Reading an antibody against a helical, polar target surface

Let me start with the chemical problem this site poses. The target is a LAGLIDADG homing endonuclease from Enterobacteriaceae, and the binder is an antibody Fv, a VH paired with a VL. The target's surface here is mostly helix, and much of it is polar: N74, N78 and Q81 on one stretch, S97 and T101 on another. Charges such as E67, K71 and E93 are scattered among them. Greasy and aromatic side chains, F63, Y70, F77 and L100, sit in between, and a loop running from G103 to N109 adds F104, I105 and K107. So a binder has to satisfy polar groups and cover greasy ones within the same footprint.

Target sequence: MDTDFWKDFFDCFLNSWLPGIVTFALGILYSSIVEKRKLRQKLKNDLLEIFIPVFNSGNKITFEIAENTYKKMNGTFNTYQRIYPGIFKREAEKRLSELLTEGFIIKGNINKKFFEPDDIEKLIKAL

Starting binder, VH then VL: VH: EVQLVESGGGLVQPGGSLRLSCAASGYSIFTYFMHWVRQAPGKGLEWVGYNLALDGKTNYNEKFKGRFTISSDKSKNTAYLQMNSLRAEDTAVYYCSRSDPPYILTYWGQGTLVTVSS VL: DIQMTQSPSSLSASVGDRVTITCRASQAIDYALAWYQQKPGKAPKLLIYSAKHLKTGVPSRFSGSGSGTDFTLTISSLQPEDFATYYCQEFYSKPPTFGQGTKVEIK

Predicted complex (target, then binder):
């Protein structure tokens, strides 16, 4: 068995081929990270846009605003969860699911906690 | 457009079993509560329970506990009501309904008739 | 369980009449009440939630009022398409329960 041949082969591979393979793999990884970051920023923007009427209402939210906001938020969460598995960080997914299952009505009244600016900000930051 | 279509109703003998399906279209069932409500002939409405596909959470009217099971299959966009140990008083039209938020029943299917008779 | 009692069980009225249907809960339920309309052979349709808030697309002749234990559904000027059975439903606690229904018939 010619161990010098195999040593020269592996040295050539490590010096010539492996750097290219590593660079290609890092390029794929980098592109994936950038794409995921772009998707998360889009998600943040979509959710912020949904809450603009709530922020503009100054705690005088109507049933119409609350219902429309809830529908858009549930639709957005449903779409992103279906199309982009793993896009939601654990804390963000938990906050969204709690808001959606609690809903915008508590004992027949608007659930103001659902629309509290501090809770919305915490949700957006958790994305 | 949101549509709910129940199926699987029919004639069954007492003690038998039946599985109802509620096929949803126009949206994904994943994040919406799906309820089952029944109505005996000439009678009022009775809530059976719900399922939320997101976390698998279910809730049942205690009257049906142990006999009825509510589930869903996200990949088929379909909710199910498994009914076991059926009795004559279970004869009813069974509706599925989507709520948003919980317990406010906004969308309804056409219903499927279940008849429990010898 | 919360029991919901509707009255009357049925009524006859003419087009243009003002119709009032009542619903009484066996315990206080705040504003956690919905009203549904059901025509023969059809599924129920949501009219009002949280006692007095009209669902989008429901005609303004429908109105709801009340809180606690006593609730009313009012149709200010009855139309031909309003002849149906009406149900109240509480969503205060589990299980949600329905009233027995009120049938509105043409006189």
């Amino acid at each position: 068995m010619d161990t010098d041949f195999w040593k020269d082969f592996f040295d050539c591979f490590l010096n010539s081929w492996l750097p290219g393979i590593v660079t290609f793999a890092l390029g794929i990884l980098y592109s994936s990270i950038v794409e995921k970051r772009k998707l998360r920023q889009k998600l943040k923007n979509d959710l912020l846009e949904i809450f603009i009427p709530v922020f503009n209402s100054g705690n005088k939210i109507t049933f119409e605003i609350a219902e429309n906001t809830y529908k858009k938020m549930n639709g957005t969460f449903n779409t992103y969860q279906r199309i982009y598995p793993g896009i939601f960080k654990r804390e963000a997914e938990k906050r969204l699911s709690e808001l959606l299952t609690e809903g915008f009505i508590i004992k027949g009244n608007i659930n103001k906690k659902f629309f509290e600016p501090d809770d919305i900000e915490k949700l957006i930051k958790a994305l | 457009e949101v549509q709910l279509v129940e199926s699987g109703g029919g004639l069954v003998q007492p003690g038998g079993s039946l599985r109802l399906s509620c096929a949803a279209s126009g949206y994904s069932i994943f994040t919406y509560f799906m309820h089952w409500v029944r109505q005996a002939p000439g009678k009022g409405l009775e809530w059976v329970g719900y399922n939320l596909a997101l976390d698998g959470k279910t809730n049942y009217n205690e009257k049906f506990k142990g006999r009825f099971t509510i589930s869903s299959d996200k990949s088929k966009n379909t909710a199910y009501l498994q009914m076991n140990s059926l009795r004559a008083e279970d004869t009813a039209v069974y509706y599925c309904s989507r709520s948003d938020p919980p317990y406010i029943l906004t969308y309804w299917g056409q219903g499927t008739l279940v008849t429990v008779s010898s | 369980d919360i029991q919901m009692t509707q009255s009357p069980s049925s009524l006859s009225a003419s087009v243009g009449d003002r119709v009032t249907i009542t619903c009484r809960a066996s315990q206080a339920i705040d504003y956690a009440l919905a009203w549904y309309q059901q025509k023969p052979g059809k599924a129920p349709k949501l009219l009002i939630y949280s006692a007095k808030h009209l669902k989008t697309g429901v005609p303004s002749r429908f109105s709801g009022s009340g809180s606690g234990t006593d609730f009313t559904l009012t149709i200010s000027s009855l139309q031909p398409e309003d002849f149906a059975t009406y149900y109240c439903q509480e969503f205060y606690s589990k299980p949600p329960t329905f009233g027995q229904g009120t049938k509105v018939e043409i006189k």

Numbering simply runs along each chain. In the starting model, VH lays its first loop, S28 to F33, along the N74 and N78 helix, while L54 rests against S97. P101 of VH meets F104 and I105. VL handles the loop: Y31 pairs backbone to backbone with K107, S50 reaches G108, and Y49 hydrogen-bonds to E67.

Every structure here, and every gain, loss or tie, is a computed estimate, not a measurement.

The first mutant carries VH L52->I/VL Y92->H. Adding these changes to the binder should make binding no different, according to the prediction, so the parent stays. VH residue 52 only grazes T101 before and after, and VL residue 92 rests on K107 either way. My inference is that the swaps are mild: one greasy side chain for another of equal size, and one ring for another.

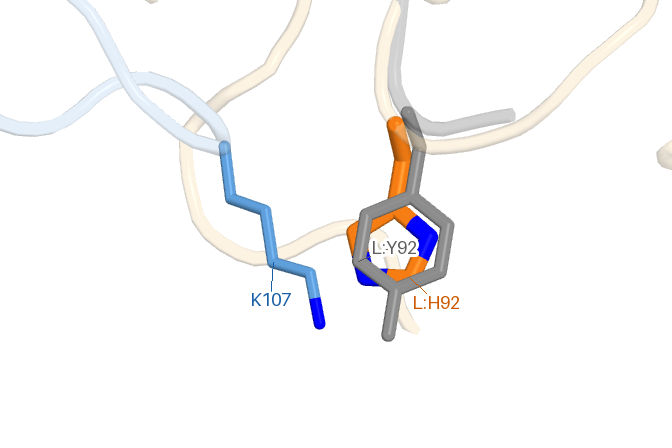
Close-up of VL Y92->H near target K107, with the old side chain gray, the new one orange and the target's residues blue. Here and below, any dashes link polar atoms that lie close in one sampled model; only those that persist from model to model count as bonds in the text.

Next comes VH L54->Q, on its own. Introduced into this binder, it is predicted to be a large setback for binding, and the parent stays. L54 sits in the second VH loop, against S97. With glutamine there, the model no longer settles on a pose we can trust, so there are no new contacts to read. Glutamine is polar where leucine is greasy, and that lost greasy contact probably matters.

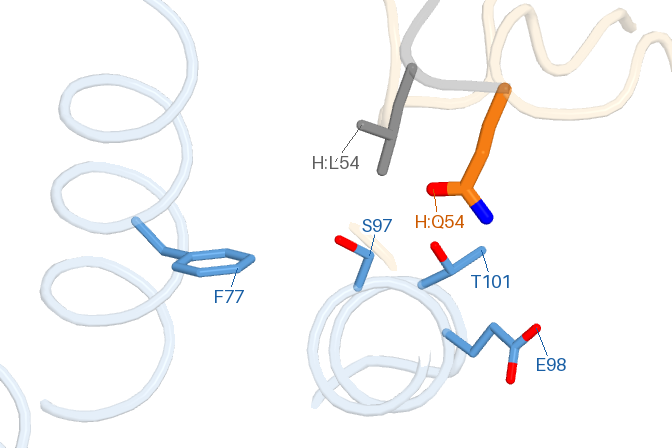
Close-up of VH L54->Q with target F77, S97, E98 and T101.

Now a triple mutant, VH S28->R/VH Y32->R/VL Y49->W. What it does, basically, is reduce predicted binding, and we keep the parent. In the parent, the backbone of S28 hydrogen-bonds to N78, Y32 lies on N74, and VL Y49 bonds to E67. The mutant's pose is unreliable, so we can't say which contacts survive. Two bulky positive charges arriving in the first VH loop may be hard to accommodate, but the three changes can't be separated.

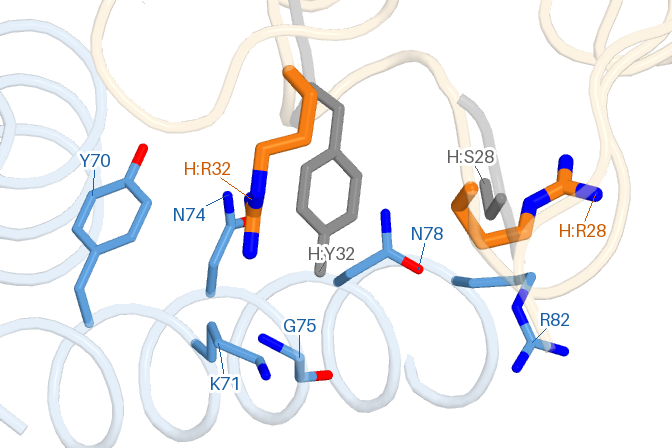
Close-up of VH Y32->R and S28->R laid onto the parent's pose, with target Y70, K71, N74, G75, N78 and R82.

Then VL K55->Q, alone. The effect on binding, judged against the running best, is a large predicted improvement, and this mutant becomes the parent. K55 has no steady contact with the target, and Q55 only grazes E67. The visible gains are elsewhere: VH L52 now rests on S97, VH K57 hydrogen-bonds to S97, and VL D30 meets K107, while VH P101 loses I105. The contacts at position 55 itself don't explain a gain this large.

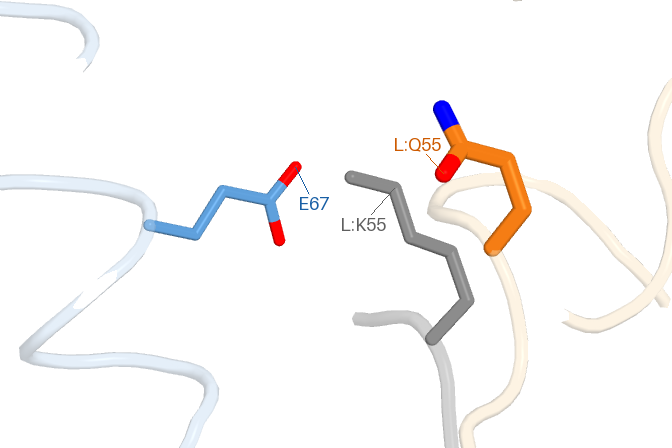
Close-up of VL K55->Q beside target E67.

On that new parent we try VH Y32->E/VH D55->E/VL F91->L. Should these be adopted, the target is expected to be held much more weakly, so the parent stays. Y32 had been lying on N74 and N78, D55 hydrogen-bonding to S97, and VL F91 covering I105 and G108. Again the mutant gives no dependable pose. A plausible reason is that two aromatic rings are lost at once, though nothing here tells us which change hurts.

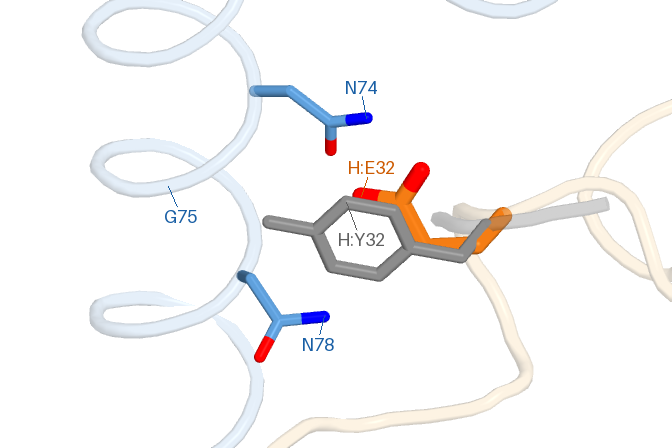
Close-up of VH Y32->E laid onto the parent's pose, with target N74, G75 and N78.

The next mutant is VH S28->G/VH D100->E. Adding this pair should make binding tighter, by a plain margin in the prediction, and it becomes the parent. The contacts look thinner, if anything. S28 had a backbone bond to N78 and lay on R82, and G28 only brushes both; D100 had rested on Y70, and E100 just skims Y70 and F104. VH T31 does pick up L100. That isn't enough to explain the gain, and the two changes share the credit.

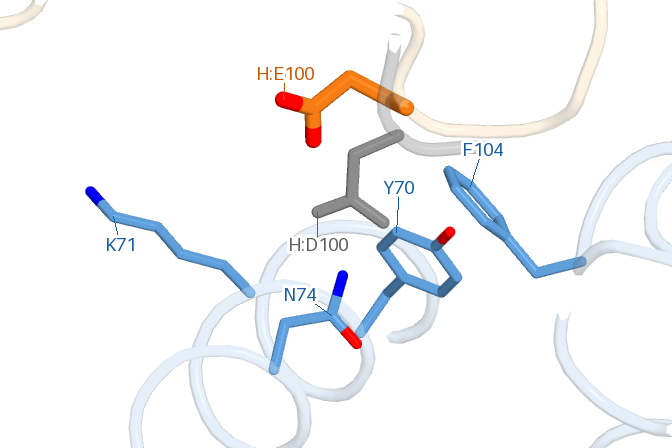
Close-up of VH D100->E with target Y70, K71, N74 and F104.

Now VH F33->Y/VH L54->I. Introduced into this binder, the pair is predicted to be a large setback for binding, and the parent stays. Y33 keeps T101 and adds a side-chain bond to its backbone, but loses L100. I54 gives up E93, L96 and S97 and meets F77 instead, and D55 drops its bond to S97. Isoleucine is as greasy as leucine but branched differently, so shape may count at 54; the pairing leaves that open.

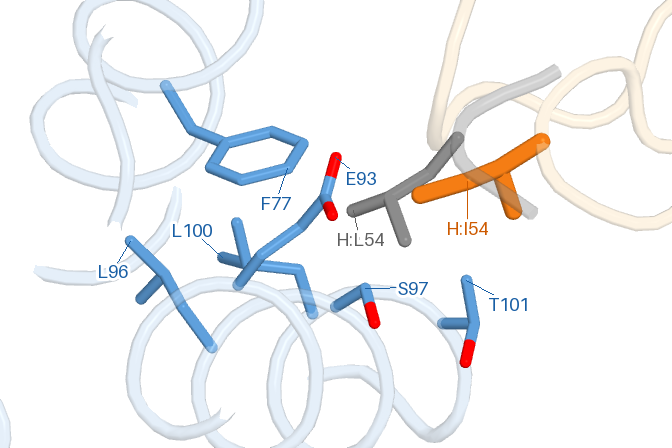
Close-up of VH L54->I with target F77, E93, L96, S97, L100 and T101.

Next, VH E100->D/VL P95->I/VL P96->W. What this mutant does, basically, is boost predicted binding, plainly, and it becomes the parent. VH position 100 is back to its starting aspartate, which now rests on Y70 and K71. Neither VL residue has a steady contact with the target, before or after. Elsewhere, VH Y103 gains a bond and packing at E102. The shorter acid may fit better beside Y70, but the VL changes could be contributing indirectly.

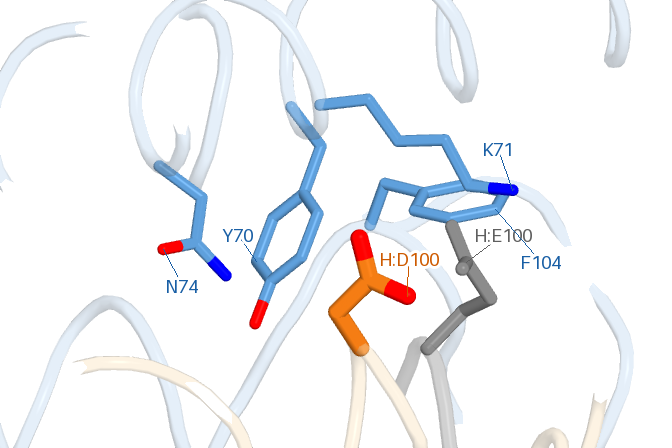
Close-up of VH E100->D with target Y70, K71, N74 and F104.

From here we take VH Y103->F/VL Y31->E/VL Y49->V. The effect on binding, judged against the running best, is a predicted reduction, and the parent stays. In the parent, the side chain of Y103 bonds to the backbone of E102, F104 and I105; F103 keeps only its packing on I105. E31 loses its contacts with K107, G108 and N109, and V49 keeps F63 but loses E67. Phenylalanine and valine have no hydroxyl to replace those bonds, which likely contributes.

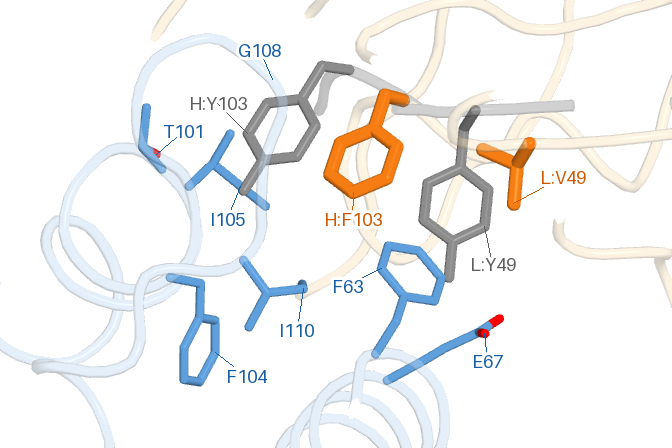
Close-up of VH Y103->F and VL Y49->V with target F63, E67, T101, F104, I105, G108 and I110.

Then VH F30->L/VH T31->H/VL Y49->G. Should these be adopted, the target is expected to be held much more weakly, and we keep the parent. L30 just grazes Q81 and N78. H31 stays on F77 and N78 and finds Q81 and S97, but loses its bonds to N74. G49 has no steady contact where the tyrosine had four partners. Glycine has no side chain to offer, so that loss is the easiest to understand, but it isn't isolated.

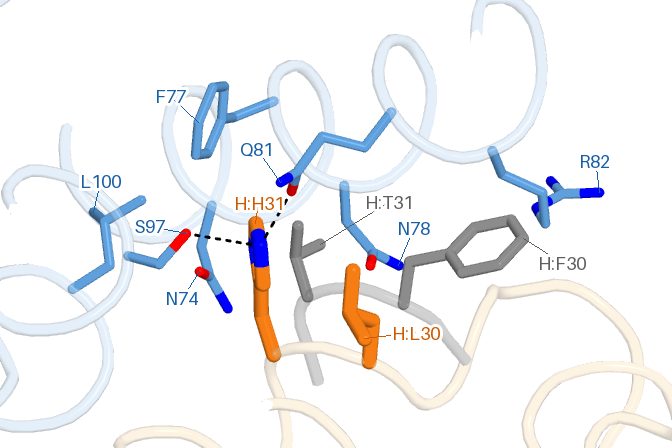
Close-up of VH T31->H and F30->L with target N74, F77, N78, Q81, R82, S97 and L100.

Here is a clean test: VH Y103->A alone. Adding it to the binder should make binding weaker, the prediction says, so the parent stays. A103 keeps nothing steady on the target, neither the bonds to the loop backbone nor the packing on E102 and I105. Two neighbors, VH I104 and VL Y49, also lose F104. Alanine is simply too small and too inert to do the tyrosine's job, I'd infer.

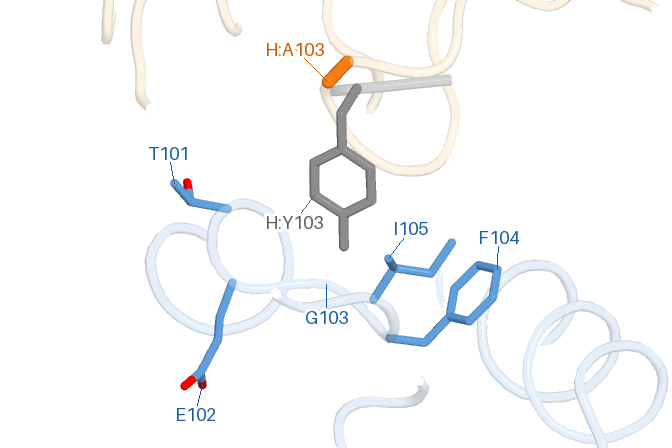
Close-up of VH Y103->A with target T101, E102, G103, F104 and I105.

Now VH Y32->F/VH F33->K/VH Y103->I. Introduced together, these are predicted to be a large setback for binding, and the parent remains. F32 keeps N74 and N78. K33 holds T101, with a side-chain bond to its backbone, but loses L100. I103 still touches I105 but has lost every hydrogen bond, as a purely greasy side chain must. VH K57 also loses its bond to S97. That fits the alanine result, though three changes share the blame.

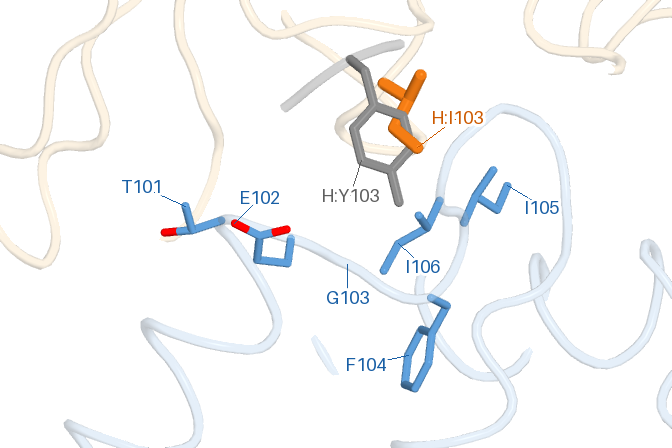
Close-up of VH Y103->I with target T101, E102, G103, F104, I105 and I106.

Next is VH F30->W/VH T31->S/VL D30->F. What this mutant does, basically, is reduce predicted binding, and by a lot. The parent stays. In it, F30 covers Q81, T31 bonds to N74 and N78 and rests on F77 and L100, and VL D30 meets K107. The mutant has no pose firm enough to compare. Losing the negative charge near K107 may hurt, but that is only a guess.

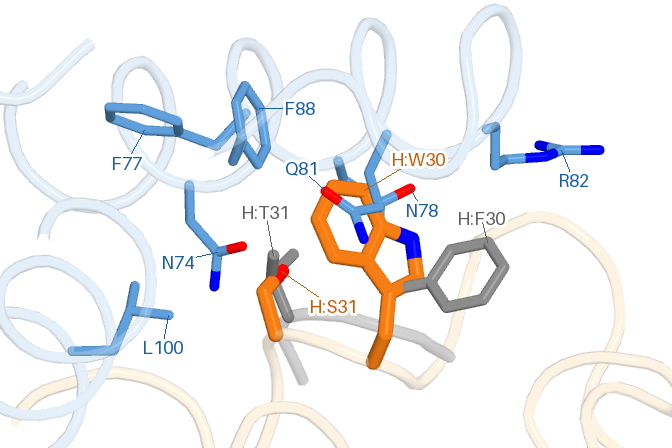
Close-up of VH T31->S and F30->W laid onto the parent's pose, with target N74, F77, N78, Q81, R82, F88 and L100.

Then VH T31->D/VH Y32->F/VL Y92->D. The effect on binding, judged against the running best, is a large predicted reduction, so the parent is unchanged. T31 and Y32 both work the N74 and N78 stretch, and VL Y92 lies on K107. Once more the modelled pose is too uncertain to read, and the contacts can't tell us which change is responsible.

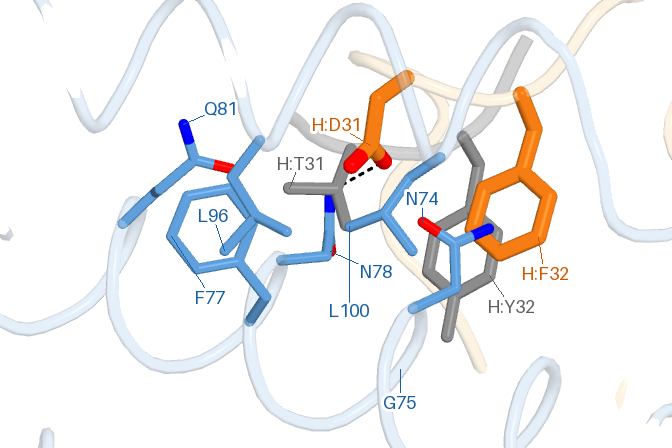
Close-up of VH T31->D and Y32->F with target N74, G75, F77, N78, Q81, L96 and L100.

Now VH G28->W/VH I29->G/VH P101->K. Should these be adopted, the target is expected to be held more weakly, and the parent stays. K101 forms a salt bridge with E67, opposite charges meeting, and keeps F104 but gives up Y70. Meanwhile W28 loses the backbone bond to N78, and T31 loses its backbone bond to N74 and its packing on F77 and N78. The likely reading is that one new salt bridge doesn't pay for a disturbed first loop.

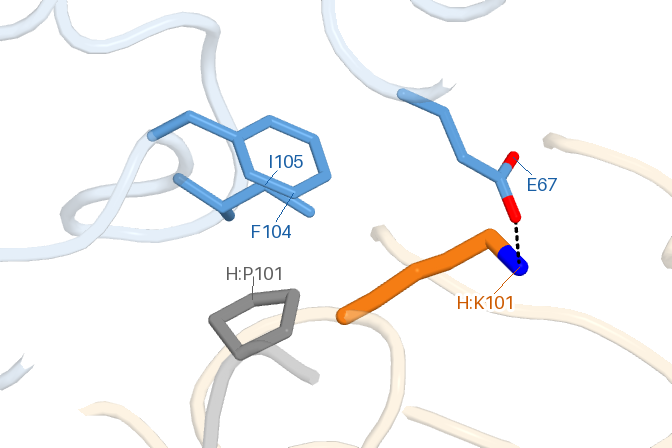
Close-up of VH P101->K, with the old binder laid onto the new pose, and target E67, F104 and I105.

Next, VH G28->L/VH K57->Q. Adding these should make binding much weaker, by the prediction, and the parent stays. L28 keeps the backbone bond to N78 and even gains R82. Q57, though, only grazes T101, where K57 had bonded to both S97 and T101. L52 and L54 also lose contacts, with S97 and E93. Glutamine is shorter than lysine and uncharged, which may be why the bonds go, but the leucine isn't cleared.

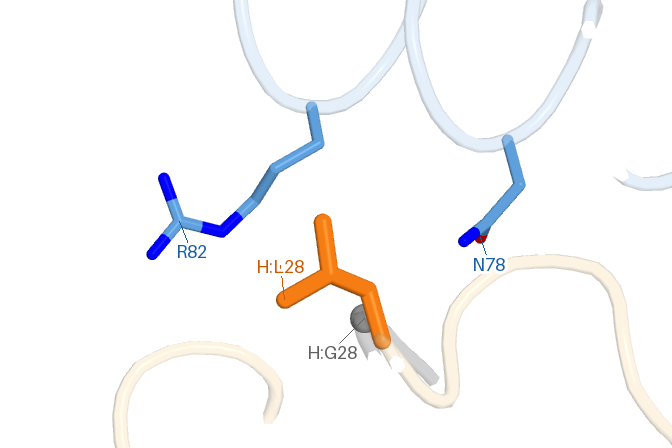
Close-up of VH G28->L with target N78 and R82.

And VH Y32->N/VL S50->R. Introduced into this binder, the pair is predicted to be a large setback for binding, and the parent holds. N32 bonds to N74 but no longer covers N78. R50 makes a salt bridge with E67 and stays on F63, but loses G108. The whole pose shifts, and the backbone bonds from G28 and T31 disappear. Arginine is far larger than serine, so crowding may be part of it.

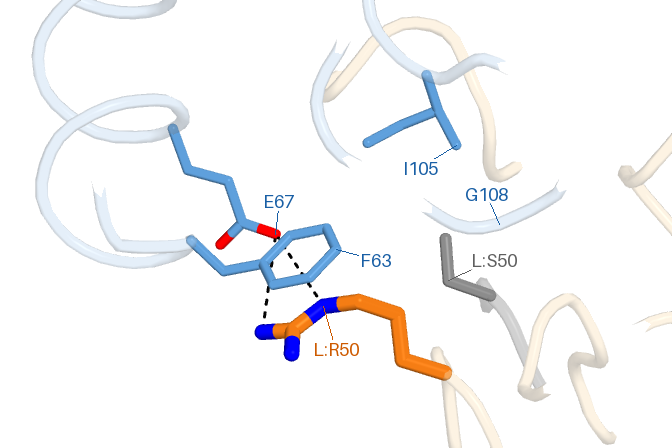
Close-up of VL S50->R with target F63, E67, I105 and G108.

That is the full series, and the overall best is the mutant from the VH E100->D/VL P95->I/VL P96->W step. Against the starting binder it differs by VH S28->G and VL K55->Q/P95->I/P96->W, and it is predicted to bind far better.

Final binder, VH then VL: VH: EVQLVESGGGLVQPGGSLRLSCAASGYGIFTYFMHWVRQAPGKGLEWVGYNLALDGKTNYNEKFKGRFTISSDKSKNTAYLQMNSLRAEDTAVYYCSRSDPPYILTYWGQGTLVTVSS VL: DIQMTQSPSSLSASVGDRVTITCRASQAIDYALAWYQQKPGKAPKLLIYSAKHLQTGVPSRFSGSGSGTDFTLTISSLQPEDFATYYCQEFYSKIWTFGQGTKVEIK

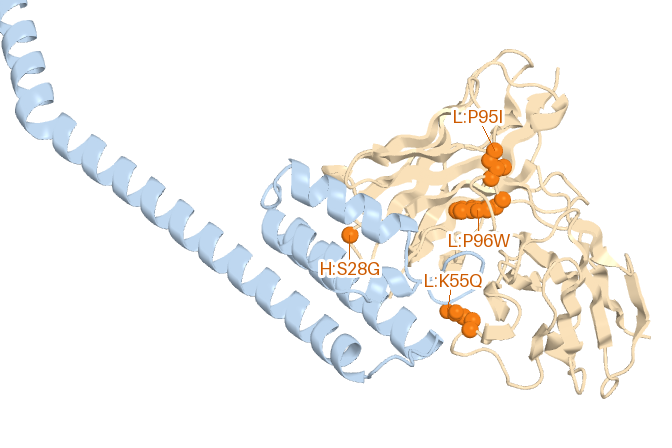
The whole final complex, with the target pale blue, the binder pale orange, and the side chains that differ from the start as orange spheres.

So what does this target want? Along N74 and N78, the predictions favor a first VH loop that stays close. T31 is small, with a hydroxyl and a backbone bond, and every replacement tried scores lower. Y32 offers a broad ring; R, E, N and even F all come out behind, though always in company. At 28, glycine arrived with a gain, while R, W and L came with losses, so small looks safer.

Around S97, keep VH L54: glutamine alone is a large predicted loss, and isoleucine fared no better in a pair. K57 and D55 supply polar contacts there, and their replacements were tried only in combinations that lost.

On the loop from E102 to I105, VH Y103 is the best-supported position. Alanine alone costs binding in the prediction, and F and I, in company, also lose. It wants a ring and a hydroxyl together. VL Y49 seems similar, touching F63 and F104 while bonding to E67; W, V and G all sit in losing mutants. Near G108, VL S50 favors something small.

VL position 55 favors glutamine over lysine, the clearest single gain, even if the contacts don't say why. VH position 100 stays open, since E and D each arrived with a gain alongside other changes.

What to avoid, on these predictions, is trading greasy or aromatic cover for charge, or chasing a new salt bridge to E67 at the expense of contacts already in place. Both mutants that gained one were predicted to bind more weakly.